# Nanobody mutations against the caspase-9 CARD domain

Target, the CARD domain of mouse caspase-9: MDEADRQLLRRCRVRLVSELQVAELWDALLSRELFTRDMIEDIQQAGSGSRRDQARQLVTDLETRGRQALPLFISCLEDTGQGTLASLLQSG

Starting nanobody, numbered sequentially along the chain: QVQLVESGGGLVQAGGSLRLSCAASGFTDEIYEMAWYRQAPGKEREWVAAIFLSGGSIKYADSVKGRFTISRDNAKNTVYLQMNSLKPEDTAVYYCYVTSRRSYWGQGTQVTVSA

Backbone model:
């Protein structure tokens, strides 16, 4: 992930952790090869396994997924009806 | 400057066919995904079909599988949607969506399927 995308993601972190509906994202993330199945399982088990802990881990791990990570994540948000969050990440 | 130019929409009778095109130009960065969405009156925009360019895979929404075919021109950044066996329920504005450094939406093309 390049530095501009990393900074944008970090500025939006609090809102992402609060609002992200992670249960809707797993298939979209796999389809785009943004995460491997093993990585998704690790995210799902993060902390207490709560939506908030999973969201926090997902946003953290997303920074490791190459230069295409943020654009493809935005596409996952559009695919799963989370367009408000997609727009937030594009306003930066 | 990035431009998405959609064409091919129109009025067609149920059972008919249409082919939508979206020509993508002005991209200086790699394109990761090309897709079609649609929005019917009074409904939320829904995903229809996509080509994921990094992996080469193609996916369809269940409602269009077997009737619609998404394809790409290898020599151009152009994506097509071949729509066969059209139903009145397919009536919507169809939007081209391209993911590169940023996400881009076309202005939409109207498809109307009459009974």
């Amino acid at each position: 992930m390049d530095e501009a995308d990393r900074q944008l993601l970090r500025r939006c972190r609090v809102r992402l952790v609060s609002e992200l509906q992670v249960a809707e994202l797993w298939d979209a993330l796999l389809s785009r090869e943004l995460f491997t199945r093993d990585m998704i399982e690790d995210i799902q088990q993060a902390g207490s396994g709560s939506r908030r802990d999973q969201a926090r881990q997902l946003v953290t791990d997303l920074e490791t997924r190459g230069r295409q990570a943020l654009p493809l994540f935005i596409s996952c948000l559009e695919d799963t009806g989370q367009g408000t969050l997609a727009s937030l990440l594009q306003s930066g | 400057q990035v431009q998405l130019v959609e064409s091919g929409g129109g009025l067609v009778q149920a059972g008919g066919s249409l082919r939508l095109s979206c020509a993508a130009s002005g991209f200086t960065d790699e394109i990761y995904e090309m897709a079609w969405y649609r929005q019917a009156p009074g409904k939320e925009r829904e995903w229809v079909a996509a080509i994921f360019l990094s992996g080469g895979s193609i996916k369809y929404a269940d409602s269009v599988k077997g009737r619609f075919t998404i394809s790409r021109d290898n020599a151009k950044n152009t994506v097509y949607l071949q729509m066969n066996s059209l139903k009145p329920e397919d009536t919507a504005v169809y939007y081209c969506y391209v993911t590169s450094r940023r996400s881009y939406w076309g202005q939409g093309t109207q498809v109307t399927v009459s009974a």

All structures and binding effects described here are computed, and none has been tested by experiment.

## Mutant 1: Y32S/R101K

What follows from Y32S in CDR1 together with R101K in CDR3?

Result: Predicted affinity falls sharply, and the starting sequence remains the working design. The binder's Tyr32 rests against target Gln68, Pro71 and Leu72, while its Arg101 forms salt bridges with target Asp2 and Asp5. The mutant has no reliable binding pose. Serine gives up the ring's broad surface and lysine keeps the charge with fewer hydrogen-bond donors, so either could be responsible.

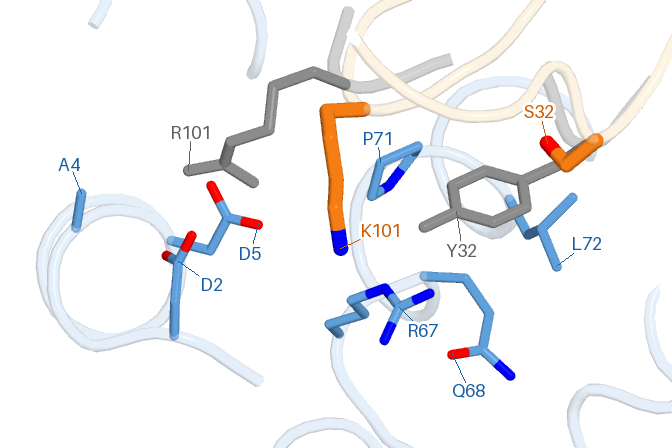
Y32S/R101K overlaid on the earlier pose near target Asp2, Asp5, Gln68, Pro71 and Leu72, with old side chains gray, new ones orange and target residues blue. Dashes in these pictures mark polar contacts in a single prediction; the text goes by what most predictions agree on, which may be fewer bonds.

## Mutant 2: E33D

How does E33D, which shortens an acidic CDR1 side chain, affect the complex?

Result: It is predicted to destabilize the complex severely. The binder's Glu33 forms a salt bridge with target Arg32 and a hydrogen bond with target Ser75, whereas the aspartate mutant cannot be placed with confidence. The charge is unchanged, so reach probably matters here.

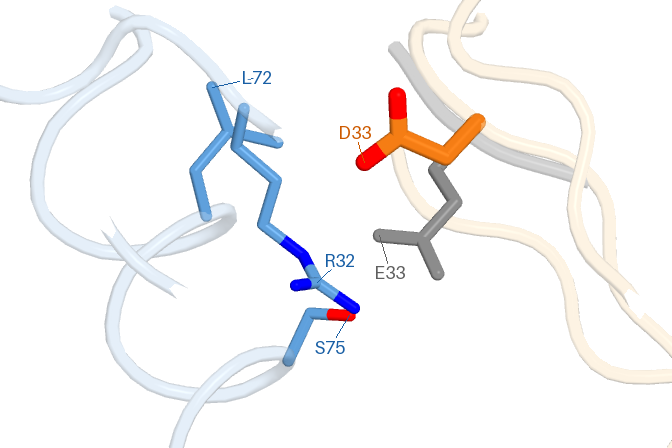
E33D overlaid on the earlier pose, with target Arg32, Leu72 and Ser75.

## Mutant 3: F52E

What happens when F52E puts an acid in CDR2?

Result: Computed binding goes down steeply. The binder's Phe52 lies against target Ser31 and Arg32, and with glutamate no dependable pose emerges. A nearby arginine might seem to invite an acid, but this site appears to favor a flat, nonpolar surface.

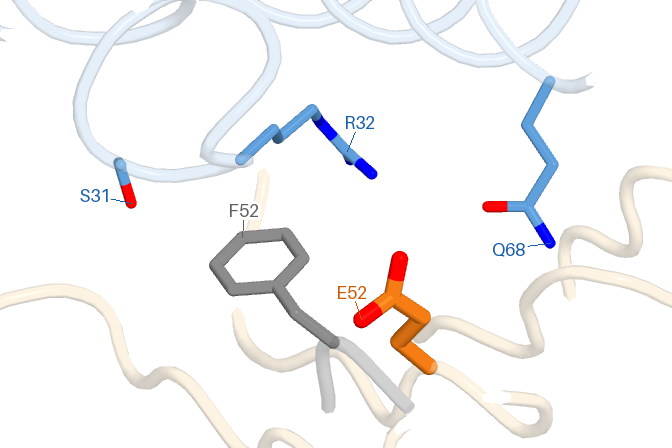
F52E with target Ser31, Arg32 and Gln68.

## Mutant 4: F52N/Y97F

What is the effect of pairing F52N in CDR2 with Y97F in CDR3?

Result: The pair is predicted to be strongly deleterious. Asparagine removes the ring that meets target Ser31 and Arg32, and phenylalanine removes the hydroxyl from the binder's Tyr97, which sits against target Ser75 and Glu78. The pose becomes uncertain. Mutant 3 makes position 52 the likelier cause, but Y97F is not tested alone.

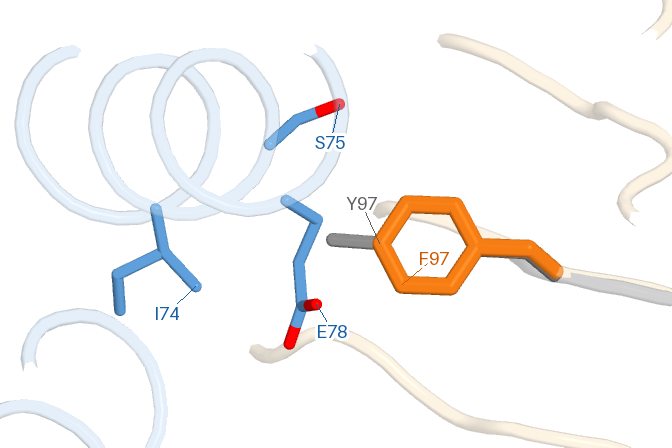
Y97F overlaid on the earlier pose, with target Ile74, Ser75 and Glu78.

## Mutant 5: G55K

How does the design respond to G55K, a new positive charge in CDR2?

Result: Predicted affinity rises, and this mutant becomes the working design. The binder's Gly55 only grazes the target's Glu33, a loop residue. Lysine lies along that glutamate and forms a salt bridge with it, so its length and complementary charge plausibly account for the gain.

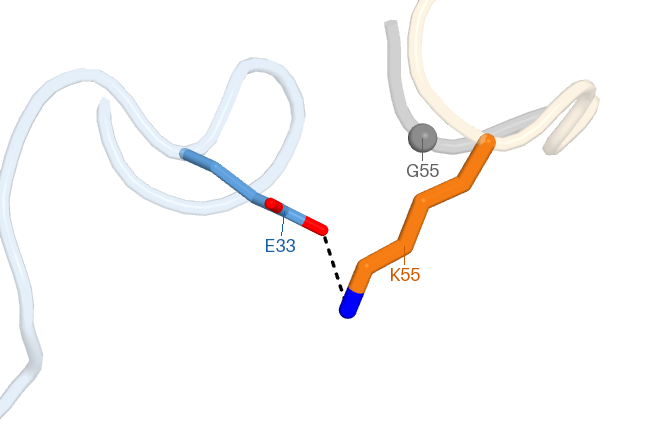
G55K with target Glu33.

## Mutant 6: Y32N

What does Y32N do in CDR1?

Result: It is predicted to weaken binding greatly. The binder's Tyr32 covers target Gln68, Pro71 and Leu72, and the asparagine mutant has no trustworthy pose. Proline and leucine offer mostly hydrocarbon surface, which a short, polar amide probably matches poorly.

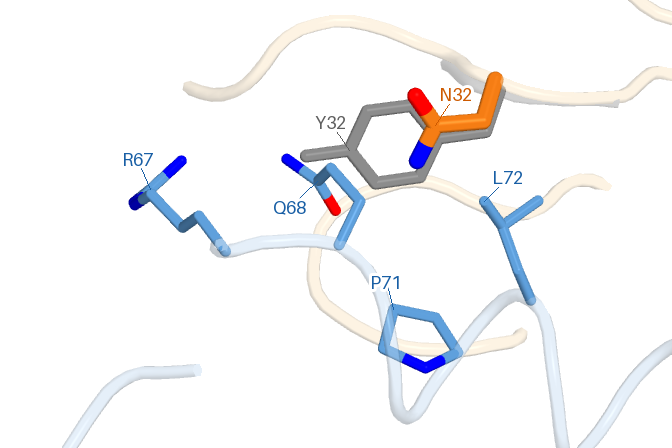
Y32N with target Arg67, Gln68, Pro71 and Leu72.

## Mutant 7: S100N

How does S100N, a modest enlargement in CDR3, fare?

Result: Computed binding goes down markedly. Both serine and asparagine make only glancing contact with target Pro71, so local contacts do not explain the drop. The binder's Arg102 does lose its hydrogen bond to the backbone of target Gln90, which may reflect a shift in the loop.

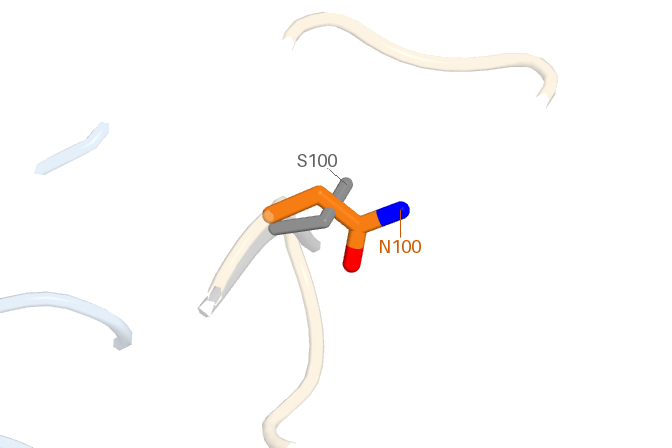
S100N, with no target residue close enough to be drawn.

## Mutant 8: Y32A/S100G

What comes of trimming side chains in CDR1 and CDR3 with Y32A/S100G?

Result: Predicted affinity falls. The binder's Ala32 still meets target Gln68 and Leu72 but misses Pro71, while Gly100 skims Pro71 as serine does. The pose survives, unlike with Asn32, hinting that nonpolar character counts at position 32. The cost could come from reduced surface there or from a more flexible CDR3.

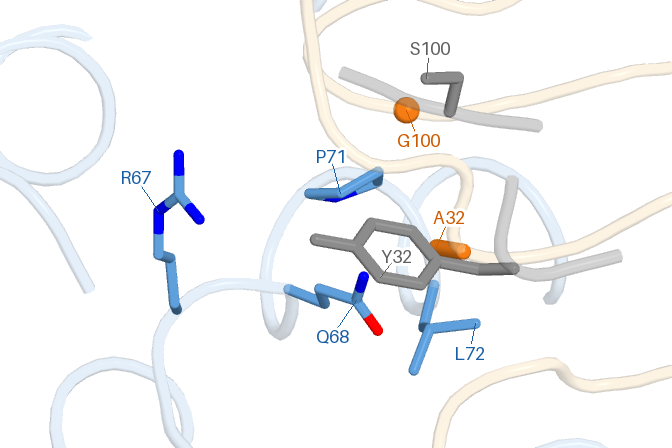
Y32A/S100G with target Arg67, Gln68, Pro71 and Leu72.

## Mutant 9: R101F

What happens when R101F trades a CDR3 charge for an aromatic ring?

Result: The mutation is predicted to be deleterious. In the working design, the binder's Arg101 forms a salt bridge with target Asp2, whereas phenylalanine only brushes Asp2 and Pro71. The binder's Tyr32 also loses target Pro71, and its Arg102 loses the bond to the target's Gln90 backbone. An uncharged ring seems a poor partner for this acidic region.

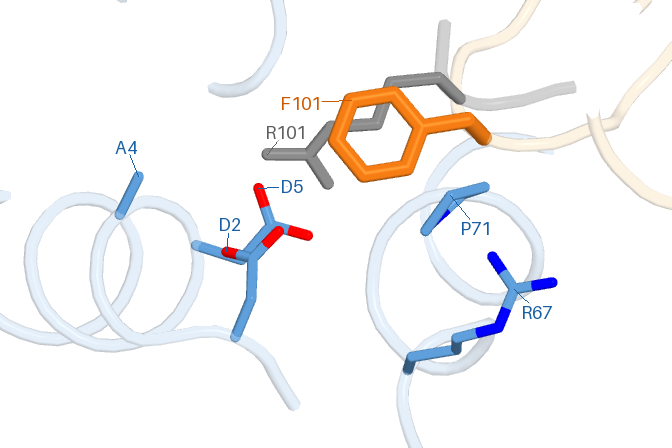
R101F with target Asp2, Asp5, Arg67 and Pro71.

## Mutant 10: S54G/S103V

What is the outcome of S54G in CDR2 combined with S103V in CDR3?

Result: The pair is predicted to stabilize the complex, and both mutations enter the working design. The binder's Ser103 has a backbone-mediated hydrogen bond with target Gln90, whereas Val103 nestles against target Pro71, Ile74 and Gln90. Its Ser54 has no lasting contact, and Gly54 just reaches target Glu33.

Elsewhere, the binder's Tyr97 and Thr99 gain hydrogen bonds to target Ser75, and Thr99 meets target Leu72. In exchange, the binder's Tyr32 loses target Pro71, its Glu33 loses target Ser75, and its Lys55 loses the salt bridge. Valine's nonpolar fit is an attractive explanation, but neither mutation is isolated.

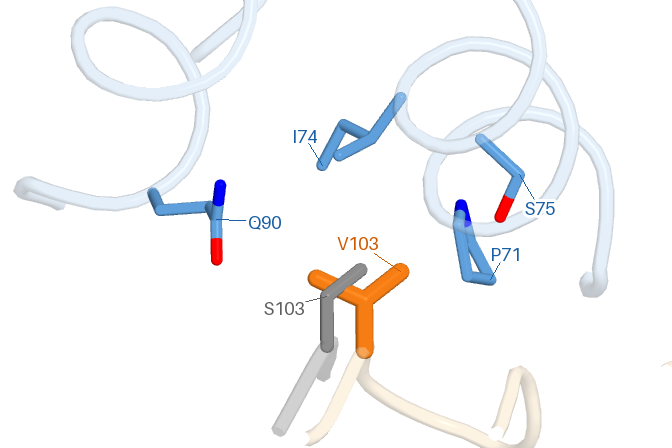
S103V with target Pro71, Ile74, Ser75 and Gln90.

## Mutant 11: F52N/K55R

How do the CDR2 mutations F52N/K55R act together?

Result: Predicted affinity falls a long way. The binder's Phe52 contacts target Ser31 and Arg32, and its Lys55 contacts target Glu33, but the mutant yields no credible pose. Arginine preserves the charge, while every replacement of Phe52 so far accompanies a large drop, so suspicion rests mainly on the missing ring.

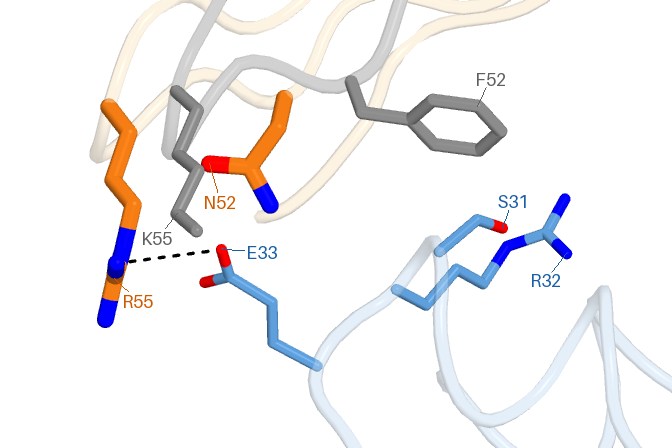
F52N/K55R with target Ser31, Arg32 and Glu33.

## Mutant 12: Y32L/M34L

What do two leucines in CDR1, Y32L/M34L, bring?

Result: Computed binding goes up, and the working design takes both. The binder's Leu32 touches target Gln68 and Leu72, just as Tyr32 now does, and neither residue at position 34 has a steady target contact. The binder's Glu30 gains a hydrogen bond to target Gln68, and its Lys59 settles against target Ser31. Leucine fits a nonpolar preference at position 32, although M34L could contribute indirectly.

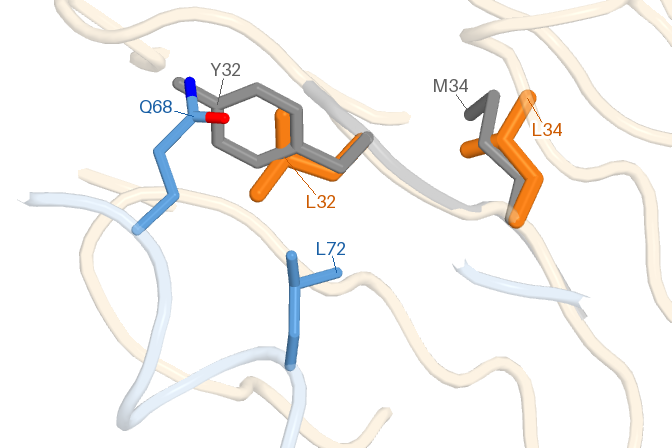
Y32L/M34L with target Gln68 and Leu72.

## Mutant 13: F52P

What is the effect of F52P, a different nonpolar ring in CDR2?

Result: It is predicted to weaken binding drastically. The binder's Pro52 keeps none of phenylalanine's steady contact with target Ser31 and Arg32. Its Lys59 also loses a hydrogen bond to target Ser31, and its Thr99 loses target Leu72. Being nonpolar is apparently insufficient, as proline is short and may also distort the backbone.

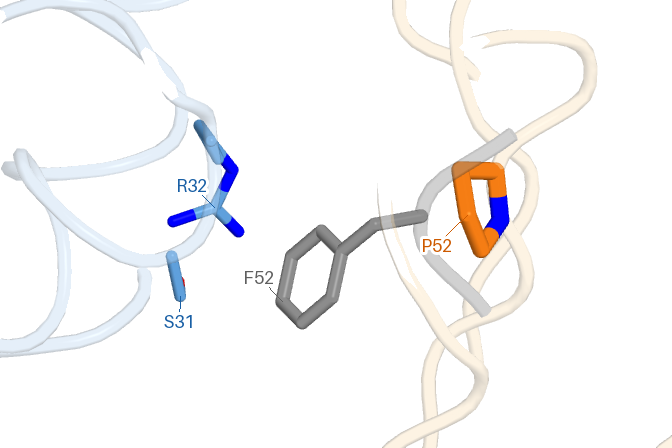
F52P with target Ser31 and Arg32.

## Mutant 14: L32Y/K55Y

How does L32Y/K55Y, placing tyrosines in CDR1 and CDR2, change the design?

Result: The pair is predicted to destabilize the complex substantially. The binder's Tyr32 retains target Gln68 and Leu72, and its Tyr55 retains target Glu33, but its Glu30 loses the hydrogen bond to target Gln68. These contacts hardly explain so large a drop. Earlier working designs accommodate Tyr32, so losing the positive charge at position 55 may contribute.

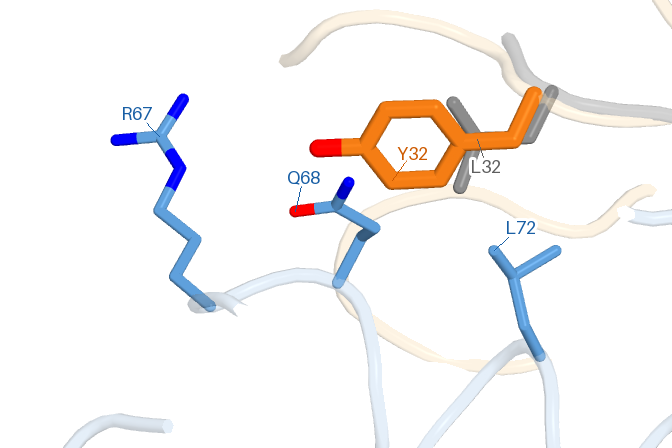
L32Y with target Arg67, Gln68 and Leu72.

## Mutant 15: L53I/T99V

What follows from L53I in CDR2 with T99V in CDR3?

Result: Computed binding goes down. Neither residue at binder position 53 holds a target contact. The binder's Thr99 touches target Pro71 and Leu72 and hydrogen-bonds to Ser75, while valine, similar in shape but lacking the hydroxyl, keeps only Pro71. The binder's Glu33 regains its bond to target Ser75, but its Val103 loses target Gln90. The missing hydroxyl is a plausible cause, though L53I may share responsibility.

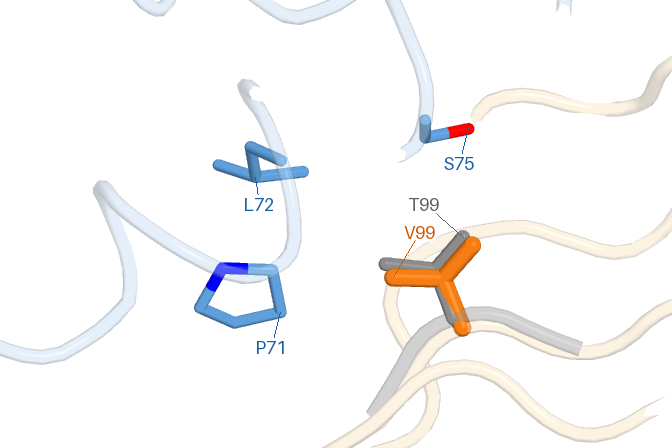
T99V with target Pro71, Leu72 and Ser75.

## Mutant 16: E33D

How does E33D behave in the current working design?

Result: Once more, it is predicted to be highly deleterious, and no well-defined pose is found. This time the binder's Glu33 has only its salt bridge with target Arg32 to lose, which supports the inference that reaching this arginine takes glutamate's full length.

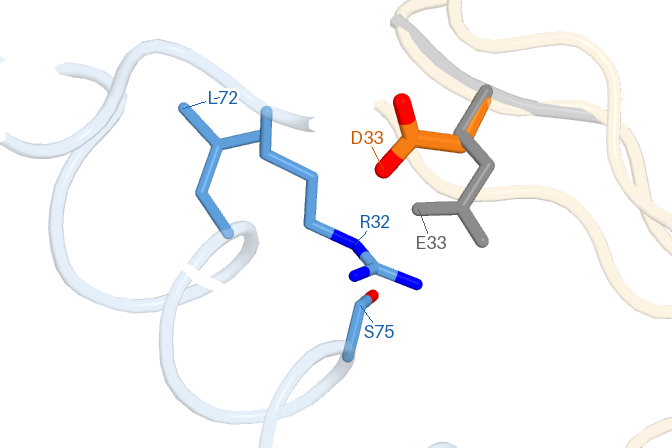
E33D overlaid on the earlier pose, beside target Arg32, Leu72 and Ser75.

## Mutant 17: Y97H

What happens when Y97H puts a smaller ring in CDR3?

Result: Predicted affinity falls. The binder's Tyr97 lies against target Ser75 and Glu78 and hydrogen-bonds to Ser75. Histidine exchanges all this for a hydrogen bond to Glu78, which seemingly cannot replace the larger ring and its hydroxyl.

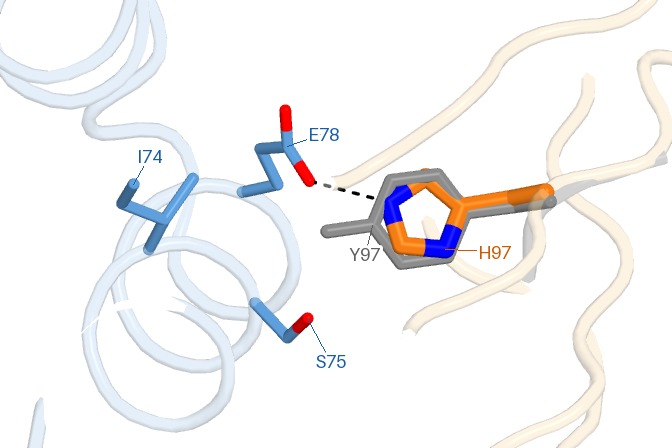
Y97H with target Ile74, Ser75 and Glu78.

## The final design and the target's preferences

The best design overall is mutant 12, carrying Y32L/M34L/S54G/G55K/S103V: QVQLVESGGGLVQAGGSLRLSCAASGFTDEILELAWYRQAPGKEREWVAAIFLGKGSIKYADSVKGRFTISRDNAKNTVYLQMNSLKPEDTAVYYCYVTSRRVYWGQGTQVTVSA

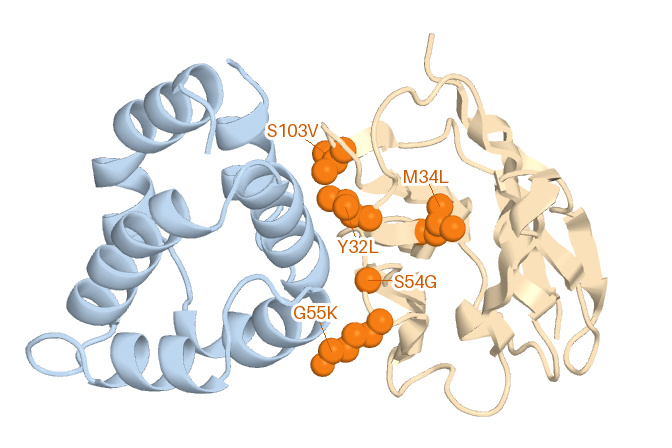
The final complex, with the target pale blue, the binder pale orange and side chains that differ from the start as orange spheres.

This design has a confidently modeled interface and is predicted to bind far more strongly than the start.

Around target Ser31 and Arg32, the predictions favor phenylalanine's broad ring at binder position 52 and glutamate's reach at 33. They favor positive side chains near target acids, with Lys55 beside Glu33 and Arg101 bridging to Asp2 and Asp5, although Arg101 also lies near the target's like-charged Arg67.

Along the helical surface spanning target Gln68 to Glu78, they favor nonpolar Leu32 and Val103, each introduced alongside another mutation, and hydroxyl-bearing Tyr97 and Thr99, which both bond to target Ser75. The binder's Glu30 and Lys59 add hydrogen bonds, and its framework Tyr37, Trp47 and Trp105 cover target Glu78 and Asp79, but none of these is varied.

The predictions argue against small polar residues at binder position 32, aspartate at 33, glutamate, asparagine or proline at 52, histidine at 97, asparagine at 100 and phenylalanine at 101.